User: The target is an archaeal ArnR1-like winged helix-turn-helix domain-containing protein: MARRTRLEVLSSILEICSGEGASKTRIVYQINLNFKNAGAYLKWLTDKGYLVKEGKMHKITPAGKEMLLDLKEICSILNIEEH

The starting binder is a nanobody: QVQLVESGGGLVQPGGSLRLSCAASGFTDNYYSDTWVRQAPGKGPEWIATILHSGTIIYADSTKGRFTISRDNAKNTLYLQMTSLKPEDTALYYCARSERVLRARLAYDYRGPGTQVTVSS

Predicted starting complex, target first:
Amino acid sequence: MARRTRLEVLSSILEICSGEGASKTRIVYQINLNFKNAGAYLKWLTDKGYLVKEGKMHKITPAGKEMLLDLKEICSILNIEEH
Amino acid sequence: QVQLVESGGGLVQPGGSLRLSCAASGFTDNYYSDTWVRQAPGKGPEWIATILHSGTIIYADSTKGRFTISRDNAKNTLYLQMTSLKPEDTALYYCARSERVLRARLAYDYRGPGTQVTVSS
């Protein structure tokens, strides 16, 4: 419970960035990351083309929406397999 | 019928290496993500690594740097290369495949029976 998988963190970031997008500060606050870790995740997601940065806002891309669906399906597998 | 079958497990000494294989057959869709999971006795399942449809790879922190996931699409086979094995890596290792269809397909329909890895001196 206290230790989130990288899958869960990535899924949360992409979800937060879905609609109108989100700033790094909002992401840090909403998912309880430190700024250094959040920066690393955002850079990785942006470099892979899953997010685009417009000013301070990070917005999900079409490739990011595909990744989010994949991550949600994998997390569902893990939840079922835990029982 | 779709099937996932793991192999390559066994008894190995601490510090040793193993390569696990997961042979997939019967799948008609090639839009999928593949995952390795392990389960030690008396513990819940632990996610190890995933290859997404896009080819992007994600590793769990606990095994990062020691385990390498790969996939040979021509052979429809998923691999887990394990090095620097420790007693705490002892577990049943199984693969799972998540296919993207309209809605969710339950993951246990695409789960293999697993291969036992035992790390002991």

Where do they meet?

Expert: On a mostly helical surface of the target. Every structure and binding outcome here is computed rather than measured. Numbering runs sequentially along each chain, without an antibody scheme.

In the binder's CDR2, T50, L52, T56 and I58 cover a largely hydrophobic patch that includes target L7, L10, W44, M67 and I74. From the framework, W47 lies against target T5, R6, L7 and L78, D61 pairs with target R6, and P45 and Y94 meet target E81. In CDR3, R100 forms salt bridges with target E66 and D70. This design is our first template, meaning the best so far, on which each step's swaps are made.

User: How is binding affected by R100→D/L106→G?

Expert: Negatively, and by a large predicted margin. The variant cannot be placed on the target with confidence. Aspartate puts a negative charge where binder R100 pairs with two target acids, so repulsion is plausible. Binder L106 has no consistent contact, but glycine there could loosen CDR3. Either swap may be responsible.

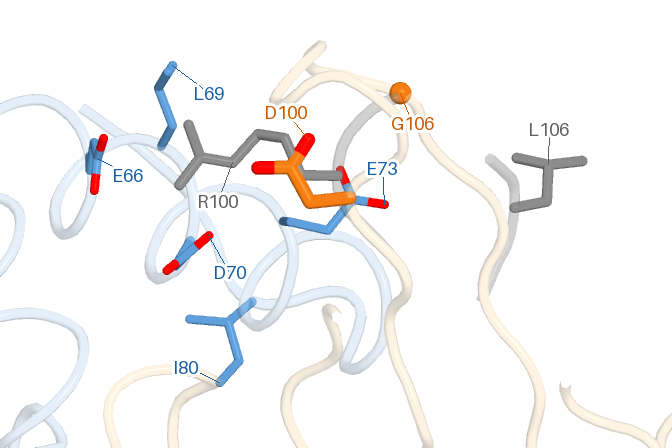
R100→D/L106→G, with old side chains in gray, new ones in orange, and target E66, L69, D70, E73 and I80 in blue. In every panel, a dashed line is a polar contact in that particular model; the text goes by what most predictions agree on, which may be fewer bonds.

User: True or false: the Y59→F/L106→W variant binds less tightly than the template.

Expert: True, it is predicted to bind less tightly. Binder Y59 makes a backbone hydrogen bond to target R6, whereas F59 only grazes that residue. Phenylalanine has the same backbone, so the missing hydroxyl may act indirectly. Neither leucine nor tryptophan at binder position 106 holds a lasting contact.

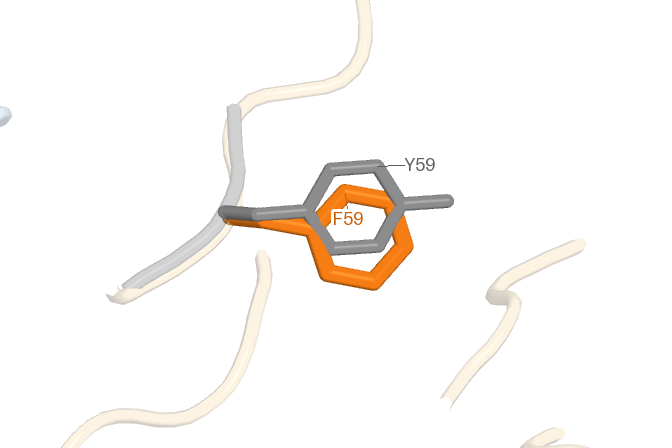
Y59→F on the binder, with no target residue near enough to be drawn.

User: Identify the impact of T56→V on binding strength.

Expert: Predicted binding strength decreases. In CDR2, T56 rests against target W44 and hydrogen-bonds to target Y50. Valine is similar in size and keeps the first contact, but has no hydroxyl for the second. That loss may outweigh a new contact between binder V37 and target L78.

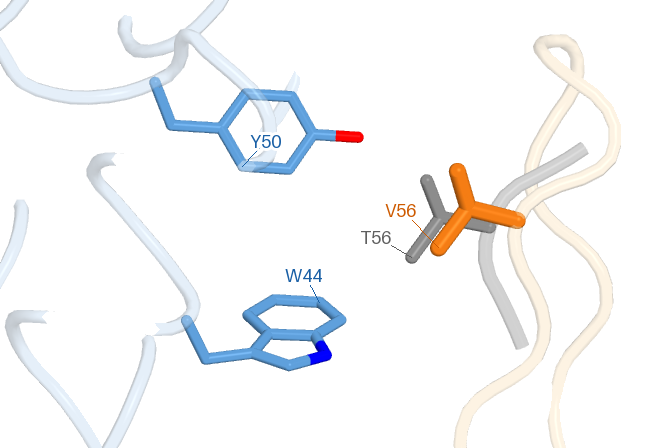
T56→V beside target W44 and Y50.

User: Where does L52→F/D109→Y stand relative to the template?

Expert: Ahead in predicted binding, so it becomes the template. Binder L52 reaches only target M67, while the larger phenylalanine ring also covers D70, L71 and I74. In CDR3, D109 has no regular partner, but tyrosine lies against target I77 and E81 and hydrogen-bonds to the latter. Binder T56 and I58 also gain contacts with target M67 and W44, respectively. Both rings plausibly help by filling out the interface, though their shares cannot be separated.

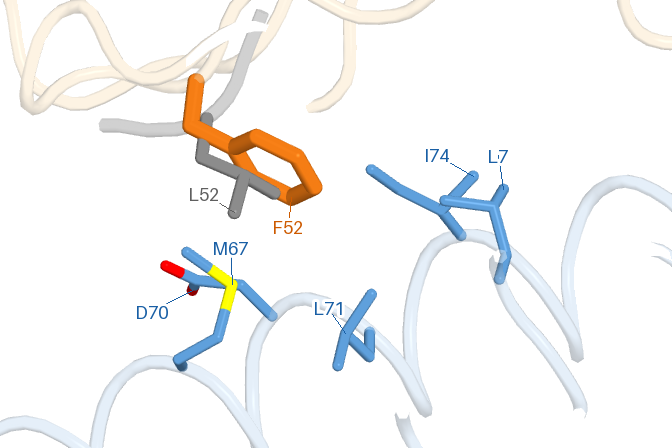
L52→F among target L7, M67, D70, L71 and I74.

User: Explain how Y31→R/T56→V changes binding.

Expert: It boosts predicted binding, and both swaps enter the template. In CDR1, Y31 only brushes target E66 and D70, and arginine finds no stable partner. Binder V56 keeps target W44 but gives up M67 and the hydrogen bond to Y50. These contacts do not explain the gain. Arginine may suit the acidic surface from a distance, or valine, unfavorable alone earlier, may fit better now that binder F52 is present.

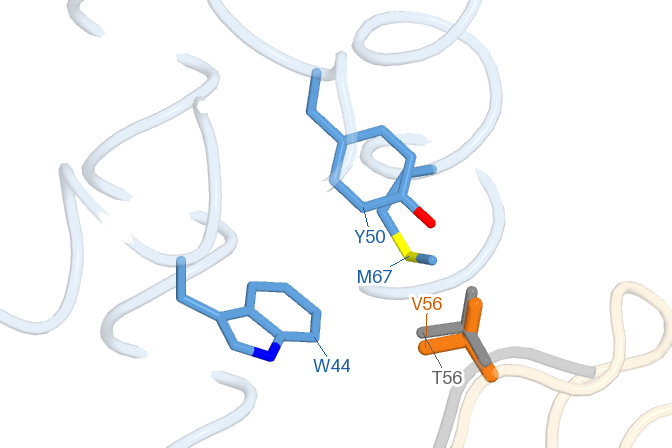
T56→V with target W44, Y50 and M67.

User: How is binding affected by H53→V/I58→W?

Expert: Very negatively, according to the prediction. In CDR2, V53 cannot make the hydrogen bond that histidine offers target D70. Binder W58 reaches target L71 but loses R6, and the framework loses contacts with target T5, E81 and E82. The bulky ring may wedge the partners apart, though the missing hydrogen bond could matter too.

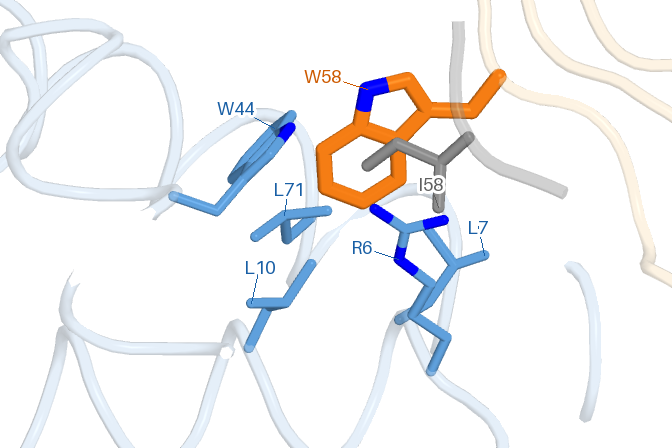
I58→W among target R6, L7, L10, W44 and L71.

User: True or false: R105→L/Y109→R binds less tightly than the template.

Expert: True, its modelled binding is far weaker. Leucine at binder position 105 removes a CDR3 salt bridge to target E66. Binder R109 still touches target I77 and hydrogen-bonds to S76, but lacks tyrosine's contacts with I80 and E81. Binder P45 and Y94 also lose interactions with target E81, suggesting that this end of the interface loosens.

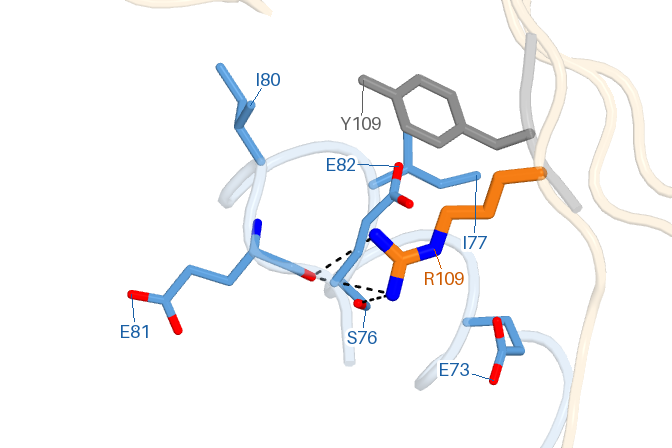
Y109→R near target S76, I77, I80 and E81.

User: Identify the impact of V56→W/R100→H on binding strength.

Expert: Computed binding strength falls sharply. Binder W56 extends beyond target W44 to L10, K48, Y50 and M67, while binder H100 trades salt bridges with target D70 and E73 for hydrogen bonds to E66 and D70. Despite some gains elsewhere, binder W47 loses target R6 and binder I58 loses target L7. The tryptophan's wider reach may come at its neighbors' expense.

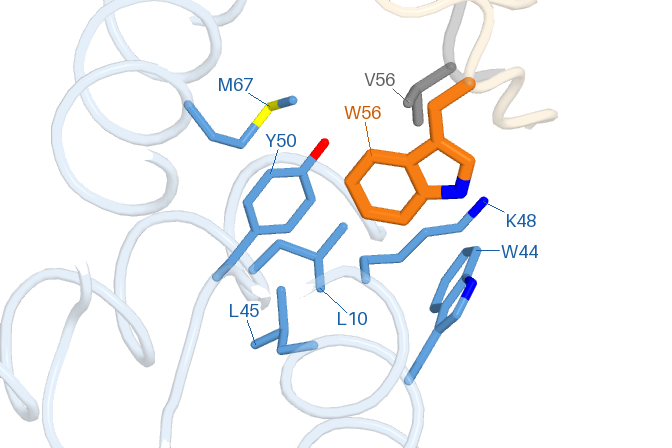
V56→W with target L10, W44, K48, Y50 and M67.

User: Where does I58→K stand against the template?

Expert: Far behind in predicted binding. Binder I58 nestles among target R6, L7, L10 and W44, and with lysine no reliable bound arrangement emerges. The likely cause is the cost of placing a positive charge among hydrophobic side chains and next to an arginine.

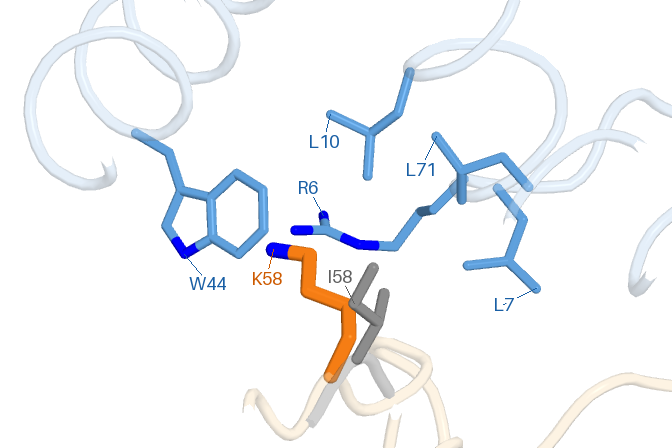
I58→K beside target R6, L7, L10 and W44.

User: Explain briefly how R100→N changes binding.

Expert: It strengthens predicted binding and joins the template. Binder R100 forms salt bridges with target D70 and E73, whereas asparagine has no persistent contact. Elsewhere, binder Y109 gains packing against target E81, and binder A107 loses target E73. The contacts offer no clear explanation. Exposed salt bridges often contribute little, and a small neutral residue may let CDR3 settle better.

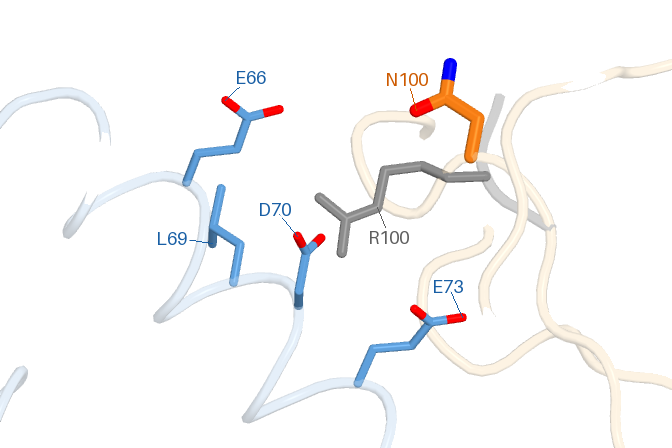
R100→N near target E66, L69, D70 and E73.

User: How does T35→V/T50→F affect binding?

Expert: Negatively, with a large predicted drop. In CDR1, V35 presses on target I74, which threonine only skims, and binder F50 touches it just as T50 does. However, binder F52 loses that same residue, and binder P45 leaves target E81 and E82. Crowding around target I74 is a reasonable inference.

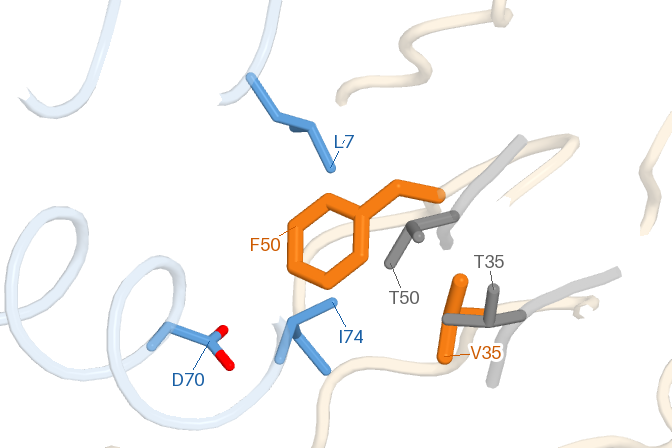
T35→V/T50→F with target L7, D70 and I74.

User: True or false: V101→N/A107→L binds less tightly than the template.

Expert: True, much less tightly in the model. Both positions are in CDR3, at the interface's fringe. Binder N101 makes a faint contact with target E73 that valine lacks, while L107 loses alanine's light touch on target S76 and I80. Such small differences do not account for the result.

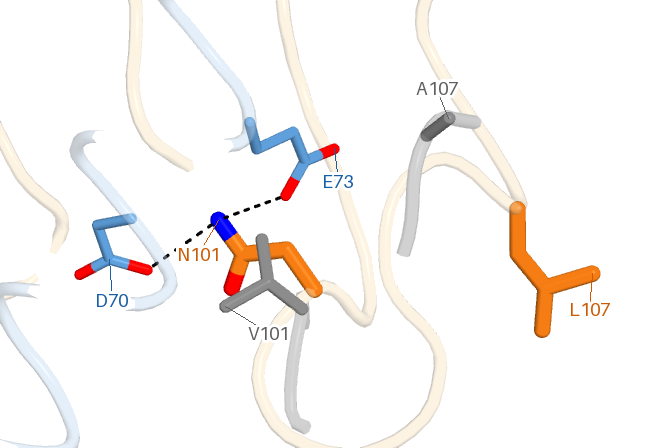
V101→N/A107→L near target D70 and E73, with the old binder laid onto the new pose.

User: What is the impact of T35→K on binding strength?

Expert: Expected binding strength decreases greatly. Binder T35 sits just within reach of target I74, and the lysine variant has no dependable docking position. A long, charged side chain probably fits poorly beside this hydrophobic residue.

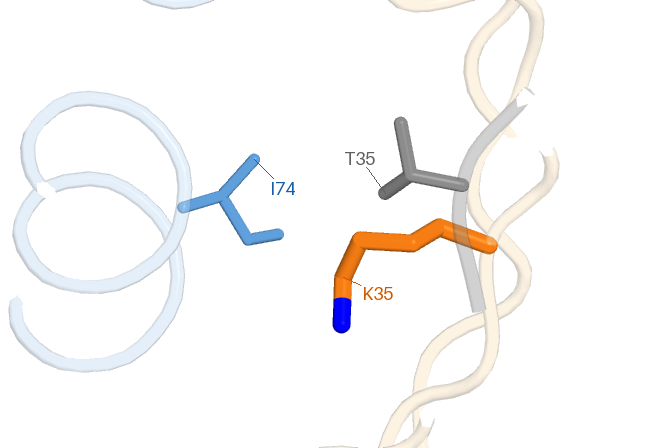
T35→K beside target I74.

User: Where does I57→T/S98→V stand relative to the template?

Expert: Behind it in computed binding. In CDR2, I57 has no settled contact, and threonine merely brushes target W44. In CDR3, V98 touches target E73 as serine does. Binder A107 regains that residue, but binder H53 loses its hydrogen bond to target D70, and binder Y109 its packing against target I80 and E81. The cost may therefore be indirect.

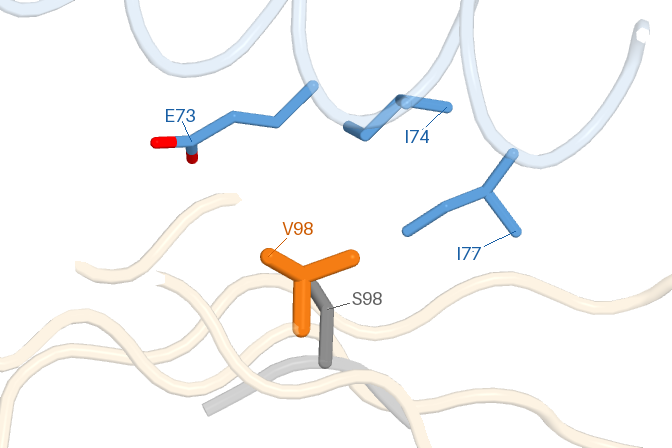
S98→V with target E73, I74 and I77.

User: How does R31→K change binding?

Expert: It leaves predicted binding about as it is, so the template keeps R31. Neither side chain engages the target consistently from this CDR1 position, and both are positive, which may explain the tolerance.

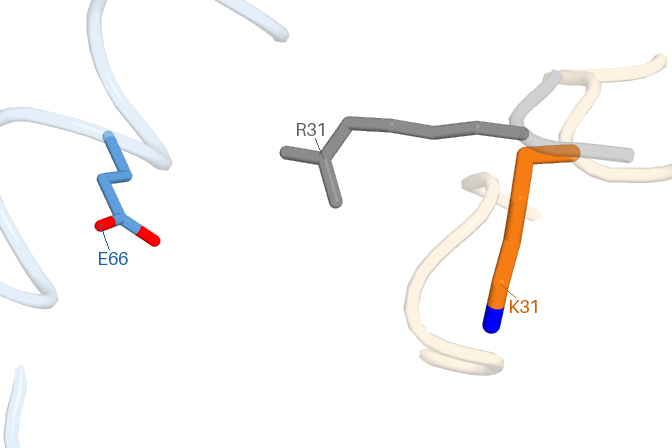
R31→K near target E66.

User: How is binding affected by I58→L/S98→G?

Expert: Negatively, and the predicted loss is large. Binder L58 keeps target W44 but exchanges R6 and L7 for L10, while binder G98 retains little of serine's contact with target E73. The whole binder shifts, gaining some contacts through P45 and Y109 but losing framework contacts with target T5, E81 and E82. Leucine's different branching, glycine's flexibility or both could be responsible.

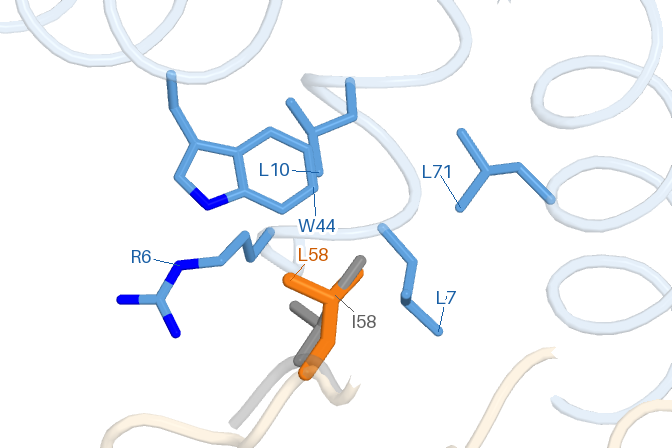
I58→L among target R6, L7, L10, W44 and L71.

User: Which design is best overall?

Expert: The one carrying Y31→R/L52→F/T56→V/R100→N/D109→Y. It is predicted to bind far better than the start, with a confidently modelled interface.

Its sequence is: QVQLVESGGGLVQPGGSLRLSCAASGFTDNRYSDTWVRQAPGKGPEWIATIFHSGVIIYADSTKGRFTISRDNAKNTLYLQMTSLKPEDTALYYCARSENVLRARLAYYYRGPGTQVTVSS

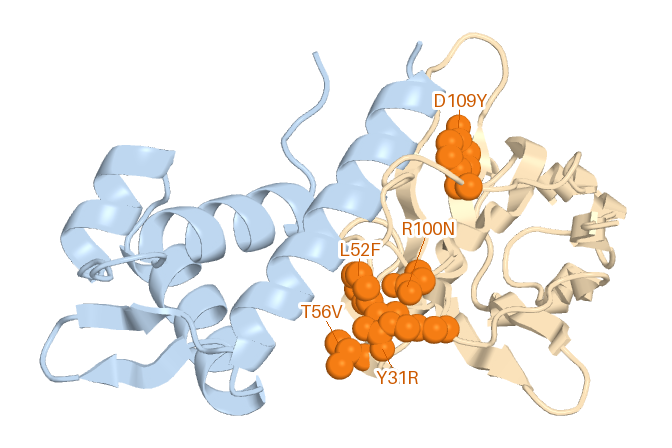
The final complex, with the target in pale blue, the binder in pale orange and side chains that differ from the start as orange spheres.

User: What does this target want from a binder?

Expert: The predictions favor closely fitted hydrophobic cover from CDR2: F52 across target M67, L71 and I74, I58 against target R6, L7 and W44, and compact side chains at binder positions 50 and 56. Framework W47 extends that cover to target L78.

Around this core, they favor binder H53 hydrogen-bonding to target D70, binder D61 pairing with target R6, and binder S98 beside target E73. Binder Y109 lies along target I77 and I80, and joins framework P45, Y94 and R111 around target E81. At binder position 100, neutral asparagine is preferred to arginine despite the lost salt bridges.

They disfavor lysine at binder positions 35 and 58. Large aromatics at 50, 56 or 58 and aspartate at 100 also look risky, though each appears only alongside another swap. Extra contacts at one position often fail to improve predicted binding when the framework's contacts slip.